# Shaping an antibody against the molybdopterin synthase sulfur carrier subunit

The starting design is an antibody Fv modelled against the molybdopterin synthase sulfur carrier subunit of a Pseudomonadota bacterium. All structures and binding effects here are predicted by computation, not measured.

Target sequence: MMGKVNVRFFANLKDLAGTDSLDFEIKDNMTVKEFVSKLLNELPALKAMMEQRRVFISINQEMAQNDDIIKDGDEIGLLPPFSGG

Starting design: VH: EVQLQESGPSLVKPSQTLSLTCSVTGDSVSSGSWSWIRKFPGNKLEYMGYILKPGIKYYHPSLKSRISITRDTSKNQHYLQLSSVTTEDTATYYCANGYLEYWGEGTLVTVSA VL: DIVLTQSPATLSVTPGDSVSLSCRASQSVDNKLHWYQQKSHESPRLLIKYASQSVSGIPSRFSGSGSGTDFTLSINSVETEDFGMYFCQQSFTVNPTFGGGTKLEIK

Backbone model:
Amino acid sequence: MMGKVNVRFFANLKDLAGTDSLDFEIKDNMTVKEFVSKLLNELPALKAMMEQRRVFISINQEMAQNDDIIKDGDEIGLLPPFSGG
Amino acid sequence: EVQLQESGPSLVKPSQTLSLTCSVTGDSVSSGSWSWIRKFPGNKLEYMGYILKPGIKYYHPSLKSRISITRDTSKNQHYLQLSSVTTEDTATYYCANGYLEYWGEGTLVTVSA
Amino acid sequence: DIVLTQSPATLSVTPGDSVSLSCRASQSVDNKLHWYQQKSHESPRLLIKYASQSVSGIPSRFSGSGSGTDFTLSINSVETEDFGMYFCQQSFTVNPTFGGGTKLEIK
């Protein structure tokens, strides 16, 4: 089964992605970990940045963990991690 | 200087909802991230959850079904609601900023019949 | 979840002694490890951030070291005002956690 999510980029990630948001195709029972891997393969410009620093994921305005399941119609947020100062 | 102050009931009956308010002065609640922490008898700390600047939330997994963290920009406050409390929820509750640099004074909440 | 194990659970010392408090993480947290002091009837106070960075207003006798999984808070020449609880806390993951604490008490 194919689904679709809306991916939103927060803070400086908007500039790296070149957009505030995009629609992204997903499959049934896709985990956050699998989603990140697929996203990086399709958006190589983000891959270099995310390899240098961590990015956190939210699902529908709540912070998510790697094993959480993404569903059709979800809003997925990419956020920079907490930084000092 | 940022200052935080908890307010709410000190005694709550089992099965009720605990509602606490954190009043923030010295910064706008909309421009920061805000956290709730509790300390159980026996000096154990639990990070209950936080709300980030864009409104994205984190809740401790053991609390996720019964916790809500919200904010009100016009009153410059953020809130904790914890439903269906039991005696195991007896603790001192603290609000803090997201980096845990500024803490409220804490408020002891006892859950007792 | 990342478990932070603090040792010893209790440390009894005489004022003037120098001490070290240990915090060990169940997996690497890089330098995202912070130390707090909590005296009786007070709120926690941030002592050290990011493993070893000083915090404004904290006496210089407090210092931190370590990275990855092994962290130490050092207090050079303990003063009577230093007795109380000490907690480590990690901010490496989306779900932050605290250690179980070390009680610093007078011998």

Residues are numbered sequentially along each chain, not by an antibody scheme. Antibody residues are marked heavy-chain or light-chain; all others belong to the target.

In CDR-H2, heavy-chain Ile56 nestles among target Phe10, Ser58, Gln61, Glu62, Met63 and Leu79, while heavy-chain Lys57 pairs its backbone with those of Gln61 and Met63. Heavy-chain Tyr50, Leu52 and Tyr58 gather around target Met63 with light-chain Val94, and heavy-chain Lys64 forms a salt bridge with target Glu62. CDR-H3 and CDR-L2 meet the target's C-terminal tail, and CDR-L3 reaches target Arg54.

## Step 1

Problem: What does heavy-chain K57L + light-chain F92Y do?

Solution: Predicted binding is essentially unchanged, so the starting design stays. Heavy-chain Leu57 keeps the hydrogen bonds to target Gln61 and Met63, plausibly because they use only backbone atoms. Light-chain Tyr92 adds a hydrogen bond to target Arg54, without evident benefit to the pair.

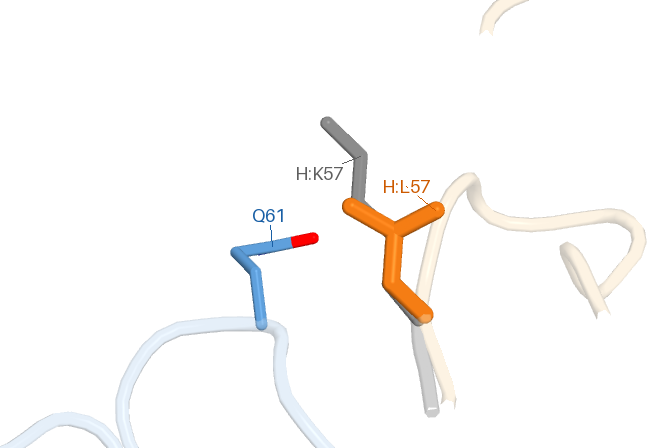
Heavy-chain K57L beside target Gln61, with the old side chain gray, the new one orange and the target blue. In every panel, a dashed line is a polar contact in that particular model; the description keeps to bonds found in a majority of the models.

## Step 2

Problem: How does heavy-chain Y50N + L52F + Y99G fare?

Solution: It brings a large predicted loss and is dropped. All three original side chains touch target Phe82, and heavy-chain Tyr50 and Leu52 also cover target Met63. Removing two tyrosine rings may strip away useful packing, but the variant cannot be placed reliably.

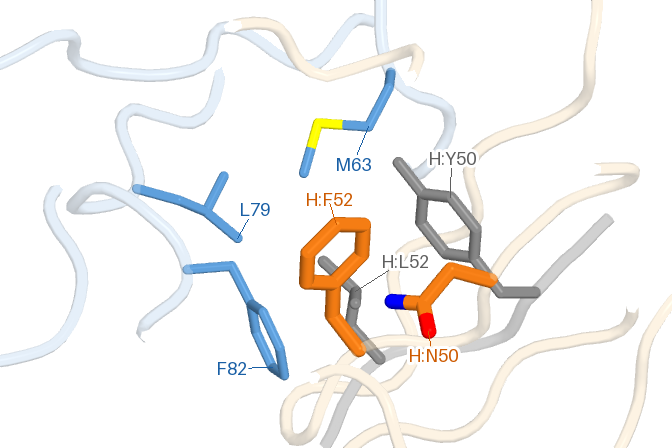
Heavy-chain Y50N + L52F with target Met63, Leu79 and Phe82.

## Step 3

Problem: What follows from heavy-chain Y58L alone?

Solution: A predicted loss follows, and the tyrosine stays. Its ring rests against target Met63, whereas the leucine's position is uncertain. Aromatic rings pair well with methionine sulfur, so hydrophobicity alone may not suffice here.

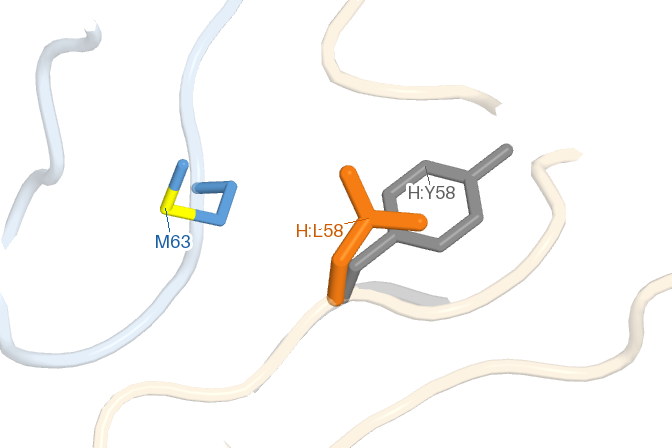
Heavy-chain Y58L next to target Met63.

## Step 4

Problem: What is the effect of heavy-chain K57H + Y58K + Y99H?

Solution: The predicted loss is large, and nothing is kept. The replacements remove the tyrosine on target Met63 and another that packs against the tail and hydrogen-bonds to the Ser83 backbone. No dependable new arrangement emerges, though step 3 suggests that losing heavy-chain Tyr58 contributes.

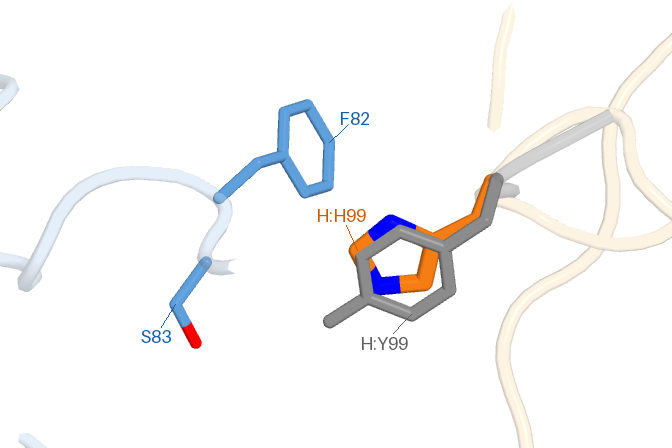
Heavy-chain Y99H, overlaid on the earlier design's pose, with target Phe82 and Ser83.

## Step 5

Problem: How does the design respond to light-chain V94A?

Solution: Predicted binding holds about level, and valine is retained. Alanine still touches target Phe56 but no longer reaches Met63, which also loses its contact with heavy-chain Leu52. These particular contacts appear dispensable.

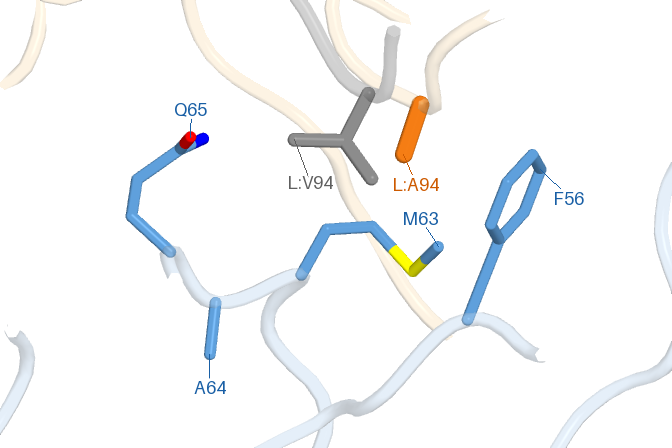
Light-chain V94A with target Phe56, Met63, Ala64 and Gln65.

## Step 6

Problem: What happens with heavy-chain L52N?

Solution: This replacement gives a predicted loss and is set aside. Leucine lies against target Met63 and Phe82. Asparagine is similar in size but polar, and probably suits those greasy neighbours less well, although its own contacts are unresolved.

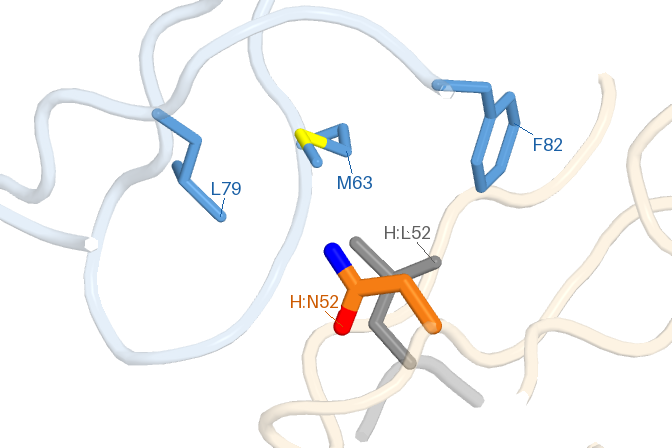
Heavy-chain L52N with target Met63, Leu79 and Phe82.

## Step 7

Problem: What comes of heavy-chain Y50H + I56M + light-chain V94L?

Solution: The result is a large predicted loss, leaving the starting design in place. All three original residues touch target Met63, so reshaping them together may disrupt the fit around it. Without a trustworthy model of the complex, no single cause stands out.

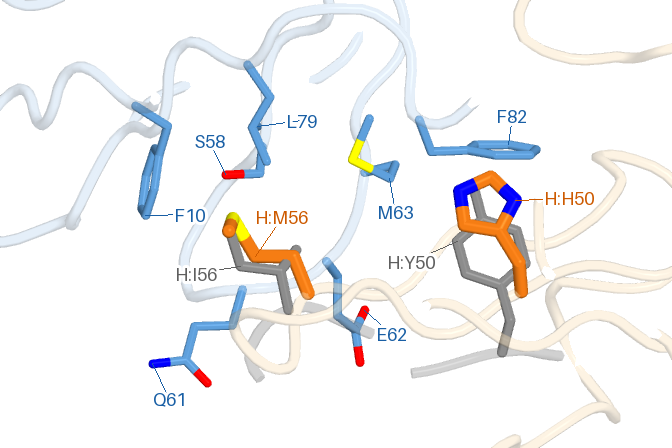
Heavy-chain Y50H + I56M with target residues including Phe10, Met63, Leu79 and Phe82.

## Step 8

Problem: How does heavy-chain Y99S + light-chain V94I compare?

Solution: It yields a predicted gain and becomes the best design so far. Light-chain Ile94 keeps target Phe56 and Met63, and its extra carbon extends the packing to Ala64 and Gln65. Heavy-chain Ser99 touches target Gly84, giving up tyrosine's contacts with Phe82 and Ser83, while heavy-chain Leu52 slips off target Met63. Either broader packing or less bulk beside the tail could be responsible.

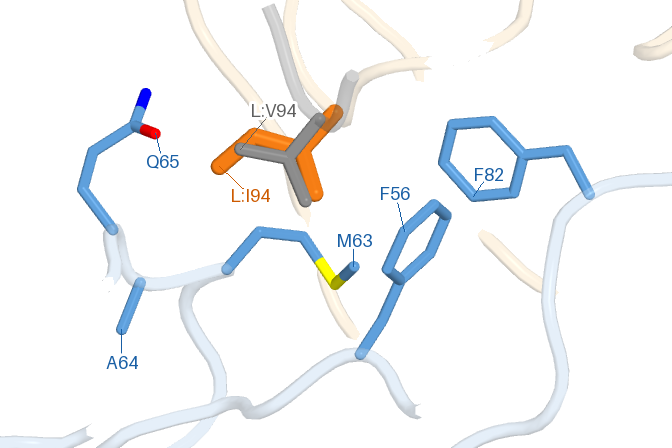
Light-chain V94I with target Phe56, Met63, Ala64, Gln65 and Phe82.

## Step 9

Problem: What does heavy-chain I56H + light-chain S91Q do to this design?

Solution: The pair produces a predicted loss and is discarded. Heavy-chain His56 keeps target Phe10, Gln61 and Leu79 but loses Ser58, Glu62 and Met63. Light-chain Gln91 newly reaches target Phe82, and heavy-chain Leu52 regains target Met63. Those additions may not offset a flat, polar ring's poorer fit in the isoleucine site.

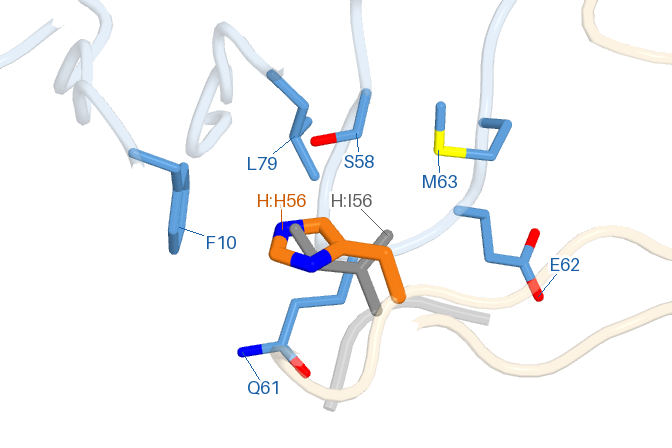
Heavy-chain I56H with target Phe10, Ser58, Gln61, Glu62, Met63 and Leu79.

## Step 10

Problem: Where does heavy-chain Y50W + L52I + S99D lead?

Solution: It leads to a large predicted loss and is not adopted. The outgoing residues touch target Met63, Phe82 and Gly84, respectively; the incoming ones cannot be located with confidence. A bulkier ring, altered branching or a negative charge near the target's C-terminus could each interfere.

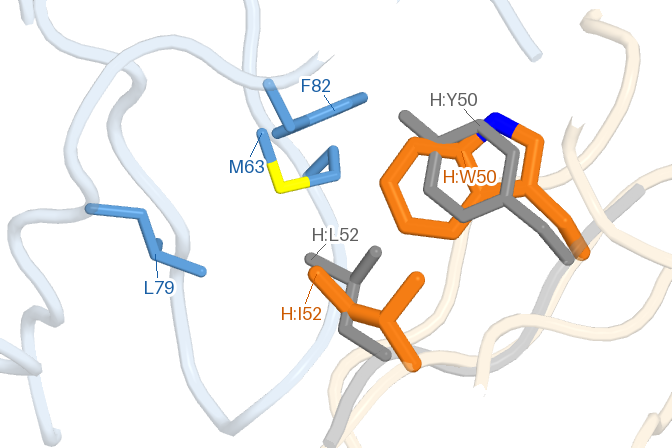
Heavy-chain Y50W + L52I with target Met63, Leu79 and Phe82.

## Step 11

Problem: What is the outcome of heavy-chain G98L?

Solution: A predicted gain makes this the best design so far. Glycine has no lasting contact with the target, whereas leucine packs against Phe82. Light-chain Tyr50 also recovers its packing and hydrogen bond with target Gly84. This lone replacement earns the credit, probably by covering the phenylalanine ring with nonpolar surface and steadying the tail.

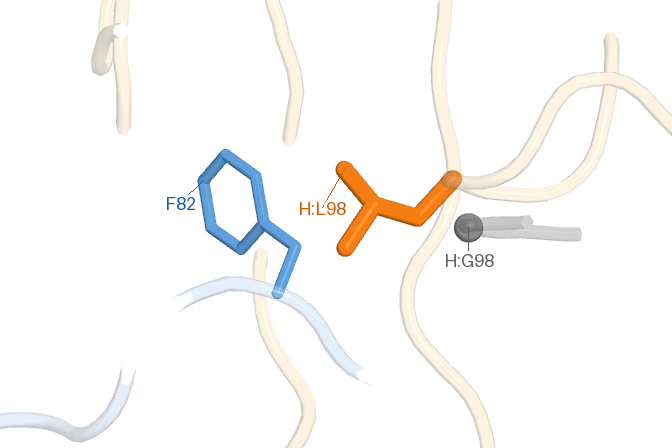
Heavy-chain G98L beside target Phe82.

## Step 12

Problem: How does light-chain Q53V fare?

Solution: There is no clear predicted gain or loss, so glutamine stays. Neither side chain engages the target consistently, which likely explains the indifference.

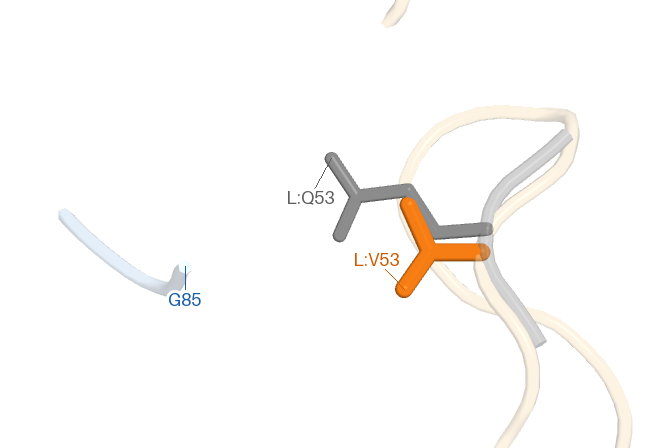
Light-chain Q53V with target Gly85.

## Step 13

Problem: What results from heavy-chain L52G + P54D + I56M?

Solution: A large predicted loss rules it out. Beforehand, the leucine touches target Phe82, and the proline and isoleucine share Phe10. The variant has no reliable placement, but deleting one side chain and putting a charge beside an aromatic ring may weaken packing, and the loop may also become floppier.

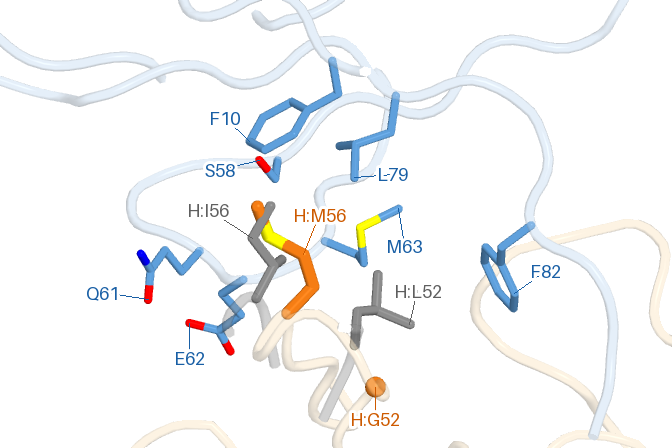
Heavy-chain L52G + I56M with target residues including Phe10, Met63, Leu79 and Phe82.

## Step 14

Problem: What happens with heavy-chain Y58T + light-chain Y50F?

Solution: The design suffers a large predicted loss, and both tyrosines stay. Light-chain Phe50 still lies against target Gly84 and Gly85 but lacks the hydroxyl that bonds to the Gly84 backbone. Heavy-chain Thr58 still touches target Met63, but heavy-chain Tyr50 no longer does. The missing hydrogen bond and the thinner aromatic cover may both matter.

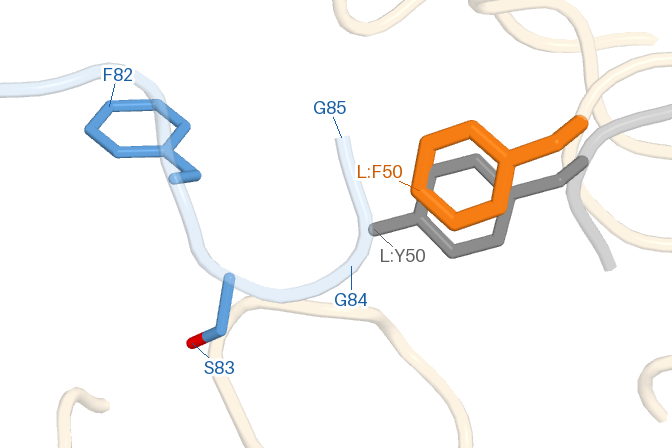
Light-chain Y50F with target Phe82, Ser83, Gly84 and Gly85.

## Step 15

Problem: What is the effect of heavy-chain S99M + light-chain F92Y + I94V?

Solution: Together they deliver a predicted gain and form the best design so far. Heavy-chain Ser99 has by now no persistent contact, whereas methionine lies along target Ser83 and Gly84. Light-chain Tyr92 holds target Arg54 as phenylalanine does, and light-chain Val94 gives up target Ala64 and Gln65. Heavy-chain Leu52 regains target Met63, while light-chain Tyr50 loses its packing against target Gly84 but keeps the hydrogen bond. Methionine's flexible reach is a plausible cause, though it is not tested alone.

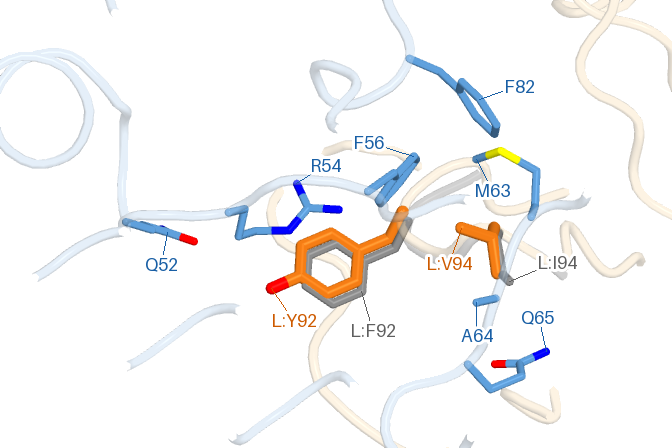
Light-chain F92Y + I94V with target residues including Arg54, Phe56, Met63, Ala64 and Gln65.

## Step 16

Problem: How does heavy-chain I56T + light-chain S91V + Y92D compare?

Solution: It shows a predicted loss and is not kept. Heavy-chain Thr56 loses target Phe10 and Ser58. Light-chain Asp92 leaves target Arg54 for a salt bridge with Arg53, which also pairs with light-chain Asp30. Light-chain Val91 packs against target Phe82, and heavy-chain Leu52 and Leu98 reach target Pro81, the former leaving Met63. The new contacts apparently do not repay those surrendered.

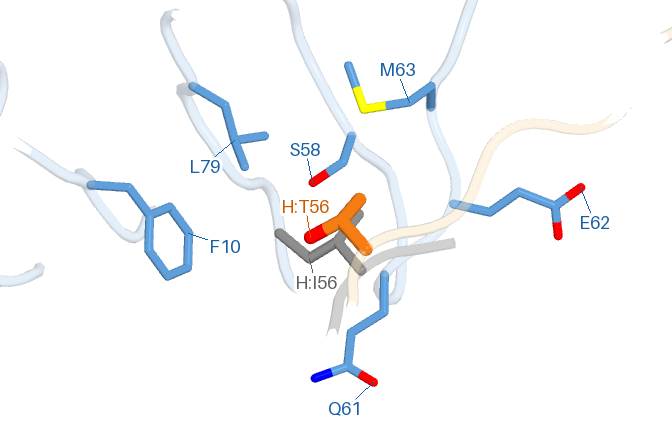
Heavy-chain I56T with target Phe10, Ser58, Gln61, Glu62, Met63 and Leu79.

## The final design

The best design overall comes from step 15. It differs from the start by heavy-chain G98L + Y99M + light-chain F92Y and shows a large predicted gain over it, with a confidently modelled interface.

Final sequence: VH: EVQLQESGPSLVKPSQTLSLTCSVTGDSVSSGSWSWIRKFPGNKLEYMGYILKPGIKYYHPSLKSRISITRDTSKNQHYLQLSSVTTEDTATYYCANLMLEYWGEGTLVTVSA VL: DIVLTQSPATLSVTPGDSVSLSCRASQSVDNKLHWYQQKSHESPRLLIKYASQSVSGIPSRFSGSGSGTDFTLSINSVETEDFGMYFCQQSYTVNPTFGGGTKLEIK

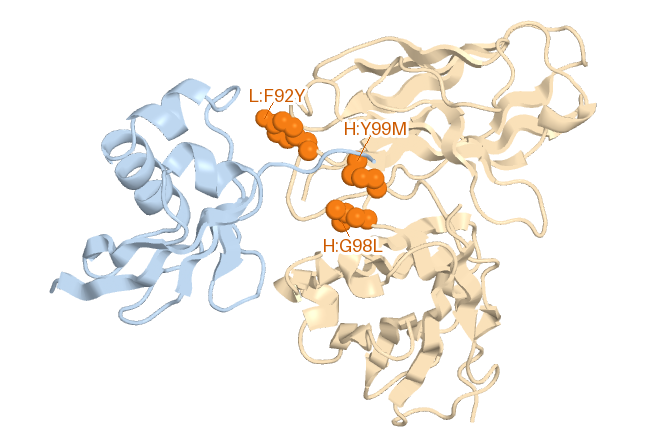
The final complex, with the target pale blue, the antibody pale orange and side chains that differ from the start as orange spheres.

## What this target wants

The predictions favor aromatic and nonpolar cover around target Met63, supplied by heavy-chain Tyr50, Leu52 and Tyr58. They also favor heavy-chain Pro54 and a branched, hydrophobic Ile56 beside target Phe10, although neither is varied alone. Backbone pairing at heavy-chain position 57 and the salt bridge from heavy-chain Lys64 complete this patch.

Along the tail, the clearest predicted gain comes from heavy-chain Leu98 against target Phe82. Combined replacements also support methionine at heavy-chain position 99 and the hydroxyl of light-chain Tyr50. Light-chain position 92 accepts phenylalanine or tyrosine against target Arg54, and light-chain position 94 suits a modest nonpolar side chain against target Phe56.

The predictions argue against a polar residue like asparagine at heavy-chain position 52, losing the ring at heavy-chain position 58, reshaping several CDR-H2 packing residues at once, and trading the fit of heavy-chain Ile56 for contacts elsewhere.